# Mutational analysis of a minibinder against PatD

The starting design is a 93-residue minibinder whose second and third helices lie against a largely helical patch of the cyanobacterial heterocyst frequency control protein PatD. All structures and binding outcomes here are computed predictions, with no measured affinities behind them.

Target sequence: MLPKSHFPLLSDWLNLLVEFQKIFTSNSDDIDQIFSQWRKIQNYLQTEIMTFEENNIDISAFPQWQSWQRETHRYWKLINTELLFWKSSVSPSTKQKRKESVLQHLQGMIQLTIKNQ

Starting design: NIKYIKIMKKLKKLLKKFLKKYGSDDVDDELVNSLANVLAEEEDPNIDDIEDIVGYAIKDAGGKYIDEFYENEDEVIKDIKKILKLVKLIKKQ

Co-folded model of the target and the binder:
Amino acid sequence: MLPKSHFPLLSDWLNLLVEFQKIFTSNSDDIDQIFSQWRKIQNYLQTEIMTFEENNIDISAFPQWQSWQRETHRYWKLINTELLFWKSSVSPSTKQKRKESVLQHLQGMIQLTIKNQ
Amino acid sequence: NIKYIKIMKKLKKLLKKFLKKYGSDDVDDELVNSLANVLAEEEDPNIDDIEDIVGYAIKDAGGKYIDEFYENEDEVIKDIKKILKLVKLIKKQ
Repeated sequence: MLPKSHFPLLSDWLNLLVEFQKIFTSNSDDIDQIFSQWRKIQNYLQTEIMTFEENNIDISAFPQWQSWQRETHRYWKLINTELLFWKSSVSPSTKQKRKESVLQHLQGMIQLTIKNQ
Repeated sequence: NIKYIKIMKKLKKLLKKFLKKYGSDDVDDELVNSLANVLAEEEDPNIDDIEDIVGYAIKDAGGKYIDEFYENEDEVIKDIKKILKLVKLIKKQ
């Protein structure tokens, strides 16, 4: 369980992920909108999550924060790769398969974030 | 530009050989094209990111020989360095 001092950060992260899920589910034809939201997620991960230093967290919760941080980054890298292959796909069946895989992994990352609130 | 097209053709040929080695006996050209495009779009190409990307493509191809990908680190790194060289050349265009 992560300490309460970073609940606003987790809430912001969760909102970014849920907004991406909504956009990607409802209108996968708008590539610019999808990747605009994905860049917001990437920027937040890089500037707010991966830089959140131990002096900002109760020391007793820091190992759990680091574990969540690493697991979240791993999810982001996988989804980022899948999105690029999805974008590059021409075959409708392949594109749909990759869309479903993105959504499955995204849901996993959302659940990971909820679990650690 | 003609240089970009020539380098991209070299990259796709290398990627098809790579996917045949680790992924599938019968490699789908759409996957080769997707992999080449994903790699060409890498903003800061490096060995670790390329390894992750090609690993995904191997699994997407079927992963028939994926144990060889994980077990033969020196050969895999050598192949990835060849891919990286071509990706960096594409970025210079």

The binder's Leu31, Ser34, Leu35, Val38, Ile53, Tyr56 and Ala57 gather around the target's Phe85. At the margins, binder Asp52 pairs with target Lys77, Asp60 with Lys97 and Arg98, and Glu30 hydrogen-bonds to the backbone of Val90 and Ser91. Throughout, residues numbered up to 60 are the binder's and higher ones the target's. Each step mutates the current lead, initially this design.

## p.Tyr56His/p.Ala57Lys/p.Asp60Ser

Carrying these mutations, the binder is probably far weaker than the current lead. No reliable pose emerges. Tyr56 and Ala57 originally touch target Phe85 and Asp60 forms salt bridges, so packing and charge pairing are both disturbed.

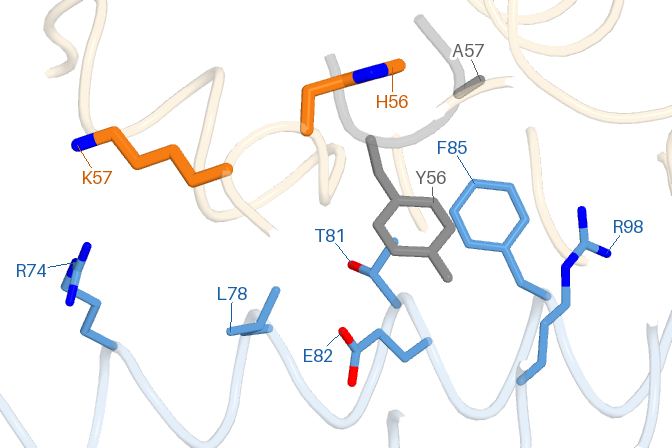
Binder p.Tyr56His/p.Ala57Lys near target Thr81, Glu82 and Phe85, with old side chains gray, new ones orange and target residues blue. The close-ups each come from a single predicted structure, whose polar contacts are dashed; the discussion ignores those that don't recur across predictions.

## p.Tyr56Arg

This variant's engagement with the target likely fades sharply, and its placement is uncertain. Flexible, charged arginine presumably cannot replace the flat ring lying across target Thr81, Glu82 and Phe85.

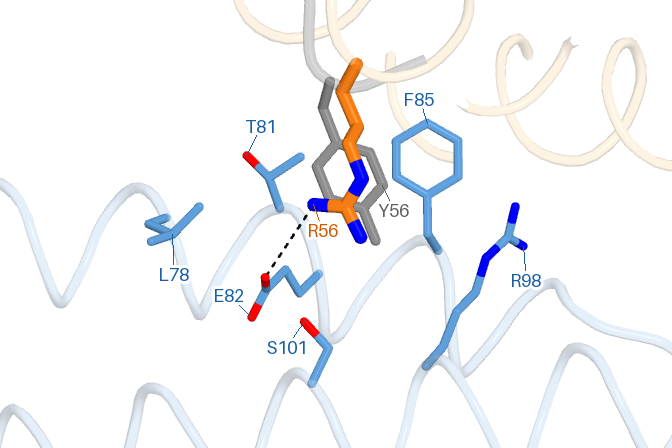
Binder p.Tyr56Arg near target Thr81, Glu82 and Phe85.

## p.Glu30Met/p.Leu35Ala/p.Asp52Pro

Incorporating these mutations is expected to reduce affinity greatly, with no dependable pose. Methionine lacks Glu30's hydrogen-bonding carboxylate, alanine offers target Phe85 less surface, and proline puts an uncharged, helix-straining residue opposite Lys77. Any could contribute.

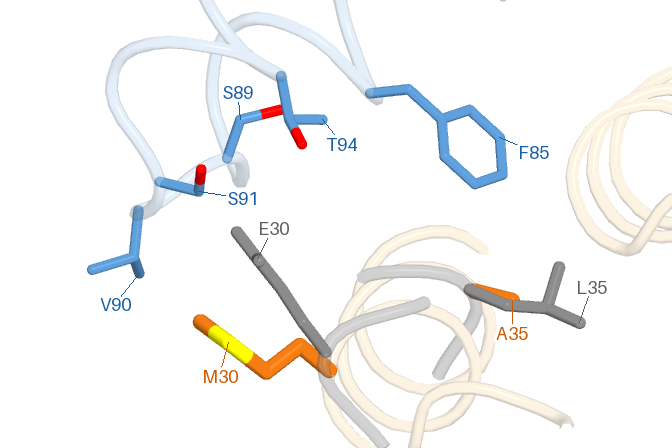
Binder p.Glu30Met/p.Leu35Ala near target Phe85, Val90 and Ser91.

## p.Glu30Asn/p.Asn37Asp/p.Tyr56Phe

Against the current lead, predicted binding is much worse, and the complex is poorly defined. Glu30 loses reach and charge, the non-contacting Asn37 becomes acidic, and Tyr56 loses its hydroxyl. The hydroxyl's own importance cannot be separated out.

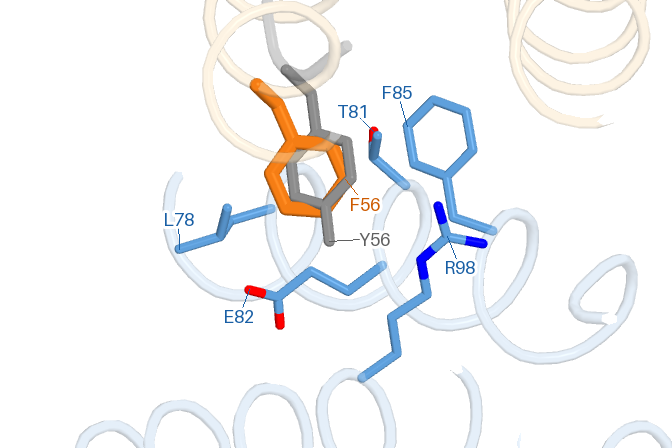
Binder p.Tyr56Phe near target Thr81, Phe85 and Arg98.

## p.Glu42Asp/p.Ile53Leu/p.Asp60Val

These mutations leave modelled binding about as it is. Loop position 42 stays unengaged, Leu53 only grazes target Thr81 and Phe85, and Val60 rests against Arg98 in place of the salt bridges. Val38 and Ala57 also lose their packing on Phe85. The contacts do not explain this tolerance, and the lead is unchanged.

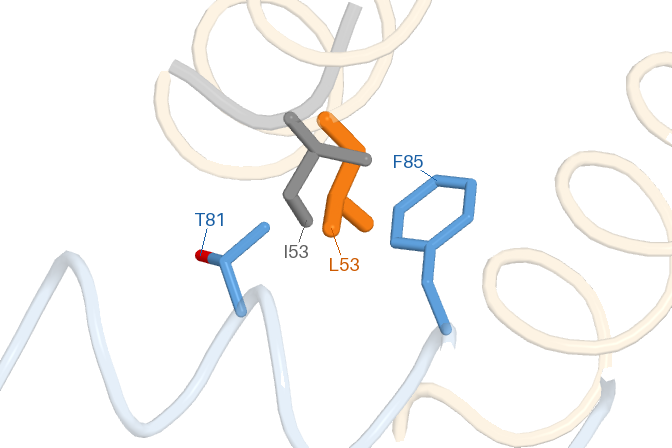
Binder p.Ile53Leu beside target Thr81 and Phe85.

## p.Tyr56His

The computed effect is greatly reduced engagement. Histidine still meets target Thr81 and Phe85 but no longer Glu82. Together with the arginine result, this suggests that the position needs a large, fairly hydrophobic ring.

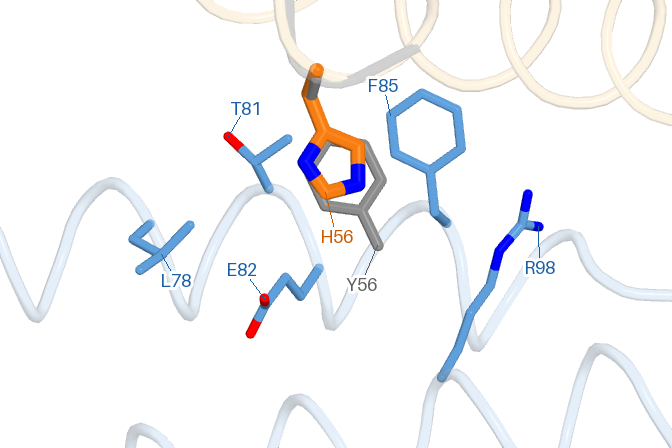
Binder p.Tyr56His near target Thr81, Glu82 and Phe85.

## p.Asp49Arg

Carrying p.Asp49Arg, the binder is probably no different in strength from the current lead, which stands. Aspartate only brushes target Lys77, whereas arginine hydrogen-bonds to Thr81. Binder Asp52 meanwhile loses its salt bridge to Lys77, perhaps cancelling the gain.

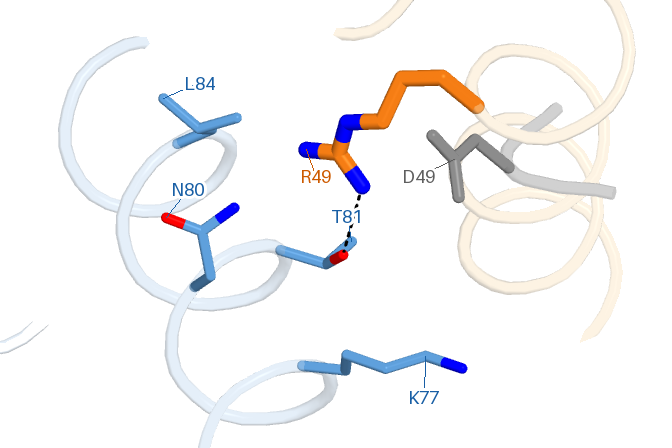
Binder p.Asp49Arg near target Lys77 and Thr81.

## p.Asp52Pro

This variant's engagement likely fades. The salt bridge to target Lys77 gives way to a glancing contact with Thr81, and binder Ala57 stops packing on Phe85. Since the previous step loses that bridge without evident cost, distortion of the third helix by proline may matter more.

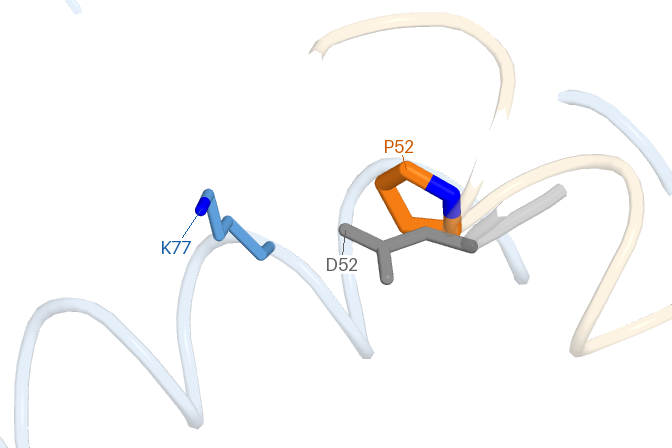
Binder p.Asp52Pro near target Lys77.

## p.Ser34Arg

Incorporating p.Ser34Arg is predicted to reduce affinity severely, leaving no credible pose. Serine touches target Phe85 and hydrogen-bonds to Ser88. Arginine brings bulk and positive charge near target Arg98, where repulsion is plausible.

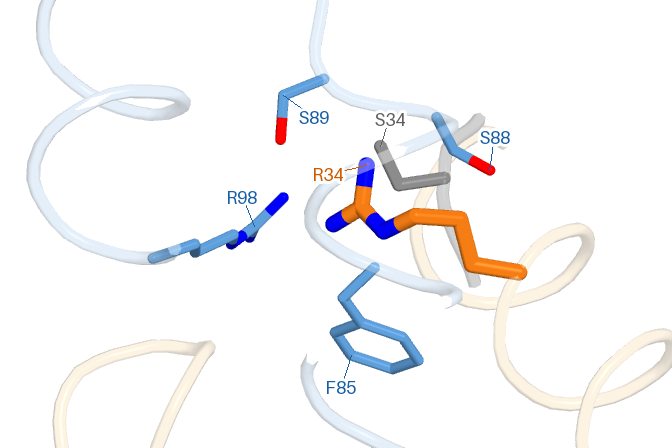
Binder p.Ser34Arg near target Phe85, Ser88 and Arg98.

## p.Ser34Glu

Predicted binding is better than the current lead's, and the mutation is carried forward. Glutamate packs against target Phe85, Ser88 and Ser89, makes a backbone hydrogen bond with Ser88, hydrogen-bonds to Ser89 and forms a salt bridge with Arg98. Binder Tyr56 gains a hydrogen bond to Arg98, although Glu30 releases Val90 and Leu31 loosens from Phe85. The contrast with arginine points to charge complementarity.

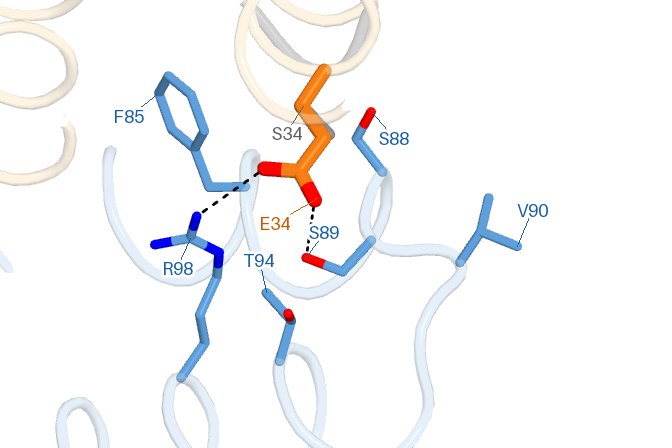
Binder p.Ser34Glu near target Ser88, Ser89 and Arg98.

## p.Leu31Phe/p.Leu35Phe/p.Ile53Asp

These mutations greatly weaken modelled binding. Both phenylalanines contact target Phe85, but Asp53 exchanges that packing for a hydrogen bond to Thr81. Binder Glu34 loses Phe85 and its bond to Ser89, and Tyr56 its bond to Arg98. New links from Glu34 to the Val90 backbone and Glu41 to Lys87 do not compensate. Crowding or a charge in the hydrophobic cluster could be responsible.

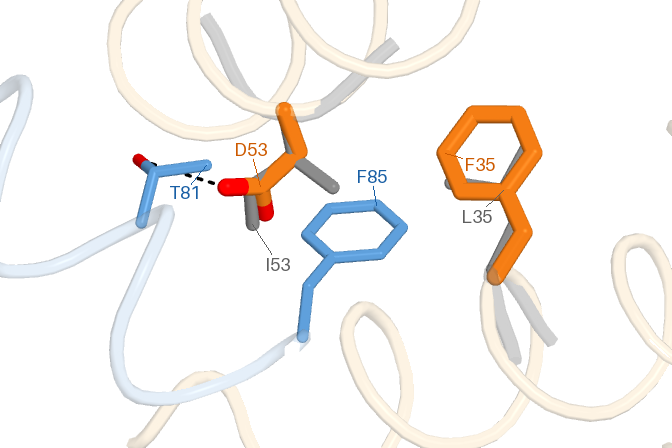
Binder p.Ile53Asp/p.Leu35Phe beside target Thr81 and Phe85.

## p.Val38Met

The computed effect is a steep fall in engagement, without a settled pose. Valine fits against target Leu84 and Phe85. Methionine is also hydrophobic, so its longer, unbranched shape is the likelier problem.

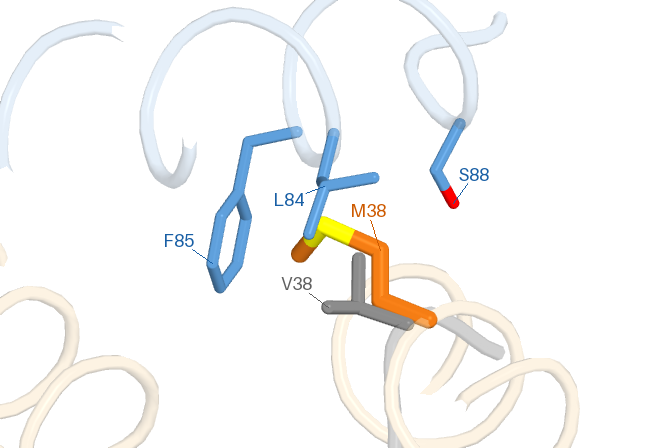
Binder p.Val38Met, overlaid on the earlier design's pose, near target Leu84 and Phe85.

## p.Glu30Lys

Carrying p.Glu30Lys, the binder is probably weaker than the current lead. Glutamate accepts a hydrogen bond from the target's Ser91 backbone, which lysine cannot do, and the position disengages. Binder Glu34 also loses Ser89, while Glu41 gains a salt bridge to Lys87.

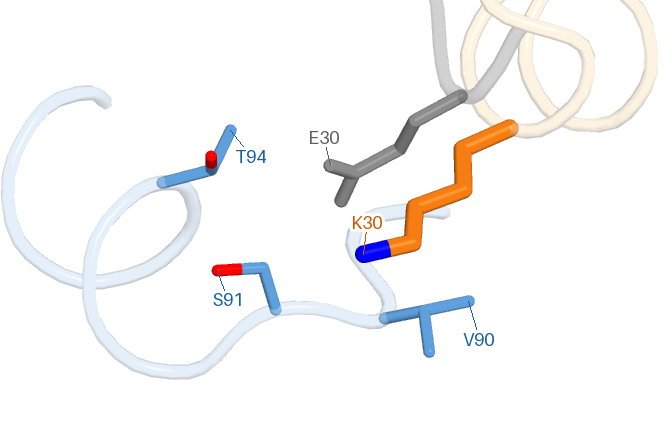
Binder p.Glu30Lys near target Val90, Ser91 and Thr94.

## p.Asp49Tyr

This variant's engagement likely intensifies, and it becomes the lead. Asp49 has no persistent contact, and tyrosine only skims target Leu84. Elsewhere, binder Glu30 gains a hydrogen bond to Ser91 and Ile53 packs on Thr81, so the benefit may come from better overall seating.

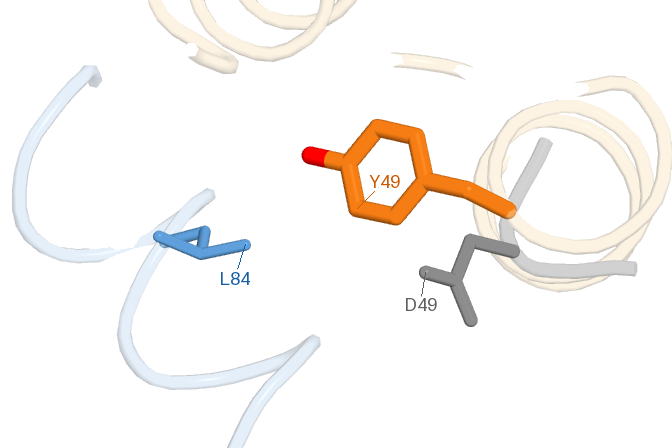
Binder p.Asp49Tyr near target Leu84.

## p.Glu34Asp/p.Leu35Trp/p.Asn37Leu

Incorporating these mutations is expected to reduce affinity drastically, and no trustworthy pose results. Aspartate may be too short for Glu34's contacts with target Ser89 and Arg98, tryptophan may crowd Phe85, and leucine removes a polar group near Ser88.

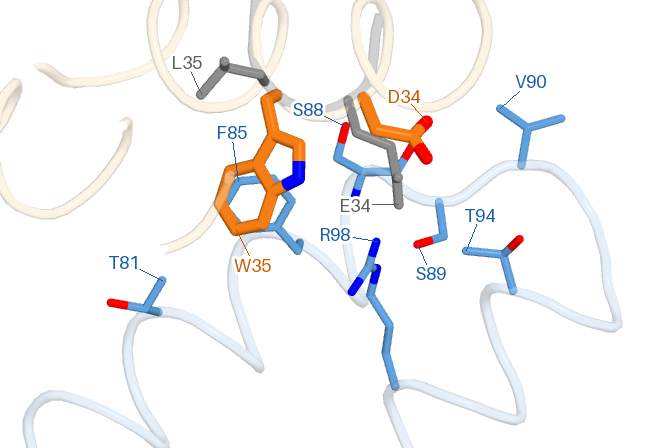
Binder p.Glu34Asp/p.Leu35Trp, overlaid on the earlier design's pose, near target Phe85, Ser89 and Arg98.

## p.Leu31Asn/p.Ile53Leu/p.Asp60Ala

Against the current lead, predicted binding is far worse, with placement unresolved. Leu31 and Ile53 both pack on target Phe85 in this lead, and Asp60 pairs with Lys97 and Arg98. Because Leu53 and an uncharged residue 60 are tolerated in an earlier combination, polar Asn31 is a suspect, though unproven.

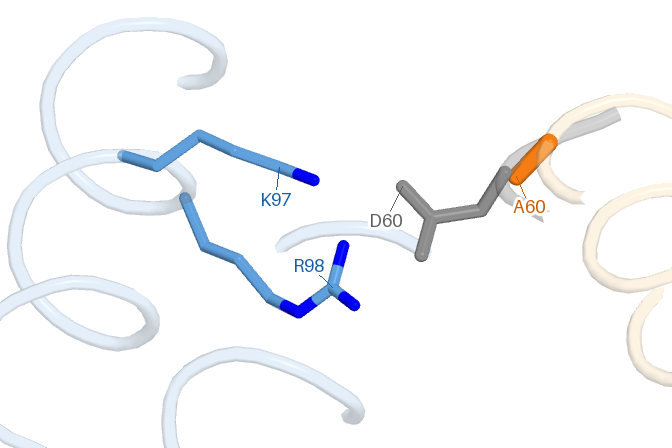
Binder p.Asp60Ala, overlaid on the earlier design's pose, near target Lys97 and Arg98.

## p.Val38Gln

This mutation markedly weakens modelled binding and leaves the pose uncertain. Like methionine, glutamine outreaches valine, and it also brings a polar amide to target Leu84 and Phe85. Both results suggest a tight space.

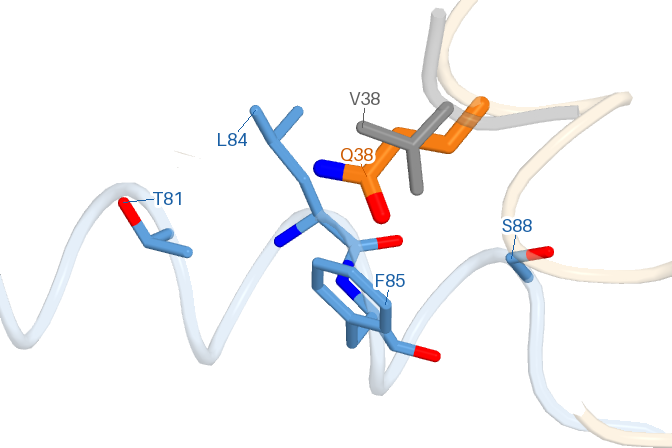
Binder p.Val38Gln, overlaid on the earlier design's pose, near target Leu84 and Phe85.

## p.Asn37Thr/p.Glu42Leu/p.Asp52Glu

The computed effect is improved engagement, and all three mutations are kept. Thr37 packs on target Ser88, which asparagine only grazes, Leu42 brings the unengaged loop position lightly against Leu84, and Glu52 preserves the Lys77 salt bridge. Binder Tyr49 gains a hydrogen bond to Asn80. Glu30 loses its bond to the Ser91 backbone, Glu34 its packing on Ser88, and Ile53 its packing on Thr81. No single mutation can be credited.

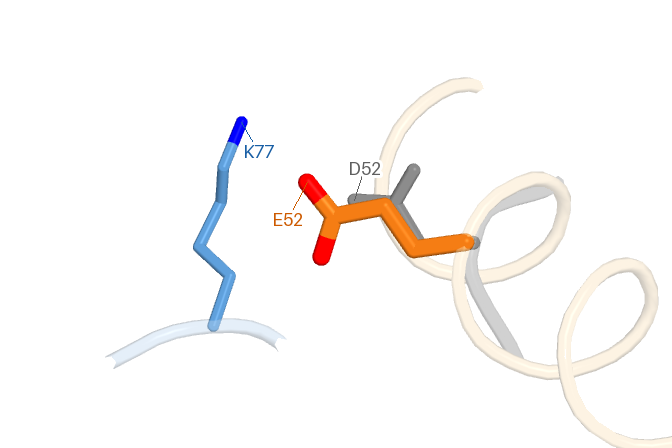
Binder p.Asp52Glu near target Lys77.

## p.Ala57Arg

Carrying p.Ala57Arg, the binder is probably much weaker than the current lead, and cannot be placed reliably. Alanine sits just at the edge of target Phe85, where a long, positive side chain presumably fits poorly. The earlier combination containing Lys57 is consistent with this.

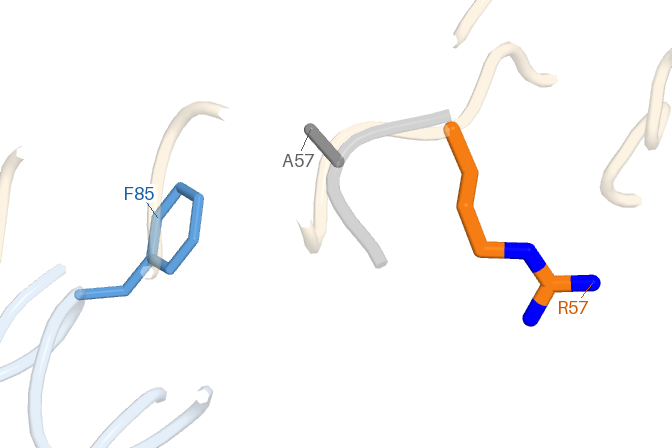
Binder p.Ala57Arg, overlaid on the earlier design's pose, beside target Phe85.

## The resulting design and the target's preferences

The best design carries p.Ser34Glu/p.Asn37Thr/p.Glu42Leu/p.Asp49Tyr/p.Asp52Glu. It is predicted to bind far better than the start, through a confidently modelled interface.

Final design: NIKYIKIMKKLKKLLKKFLKKYGSDDVDDELVNELATVLAELEDPNIDYIEEIVGYAIKDAGGKYIDEFYENEDEVIKDIKKILKLVKLIKKQ

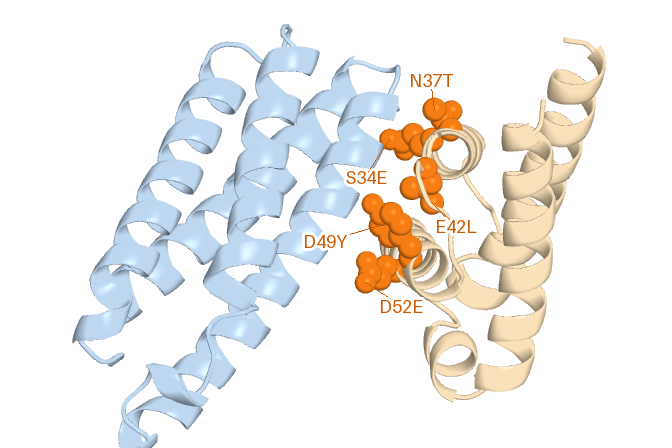
The whole final complex, with the target pale blue, the binder pale orange and side chains differing from the start as orange spheres.

The predictions favor a close hydrophobic fit around target Phe85, supplied by binder Leu35, compact Val38, Ile53 and Tyr56, with a small residue at 57. Tyr56 spans target Leu78, Thr81, Glu82 and Phe85 and hydrogen-bonds to Arg98.

Around this core, they favor acidic side chains: Glu34 for target Arg98, Glu30 for hydrogen bonds to Ser91 and Thr94, and Glu52 for Lys77. Asp60 pairs with Lys97 and Arg98, though these bridges and the one to Lys77 appear less essential. Tyr49, reaching target Asn80, is favored, as are Thr37 and Leu42 in combination with Glu52.

The models argue against positive charge at binder positions 30, 34, 56 and 57, histidine at 56, longer side chains at 38 and proline at 52. Bulky or polar replacements in the cluster around target Phe85 also warrant caution, although several appear only in combination.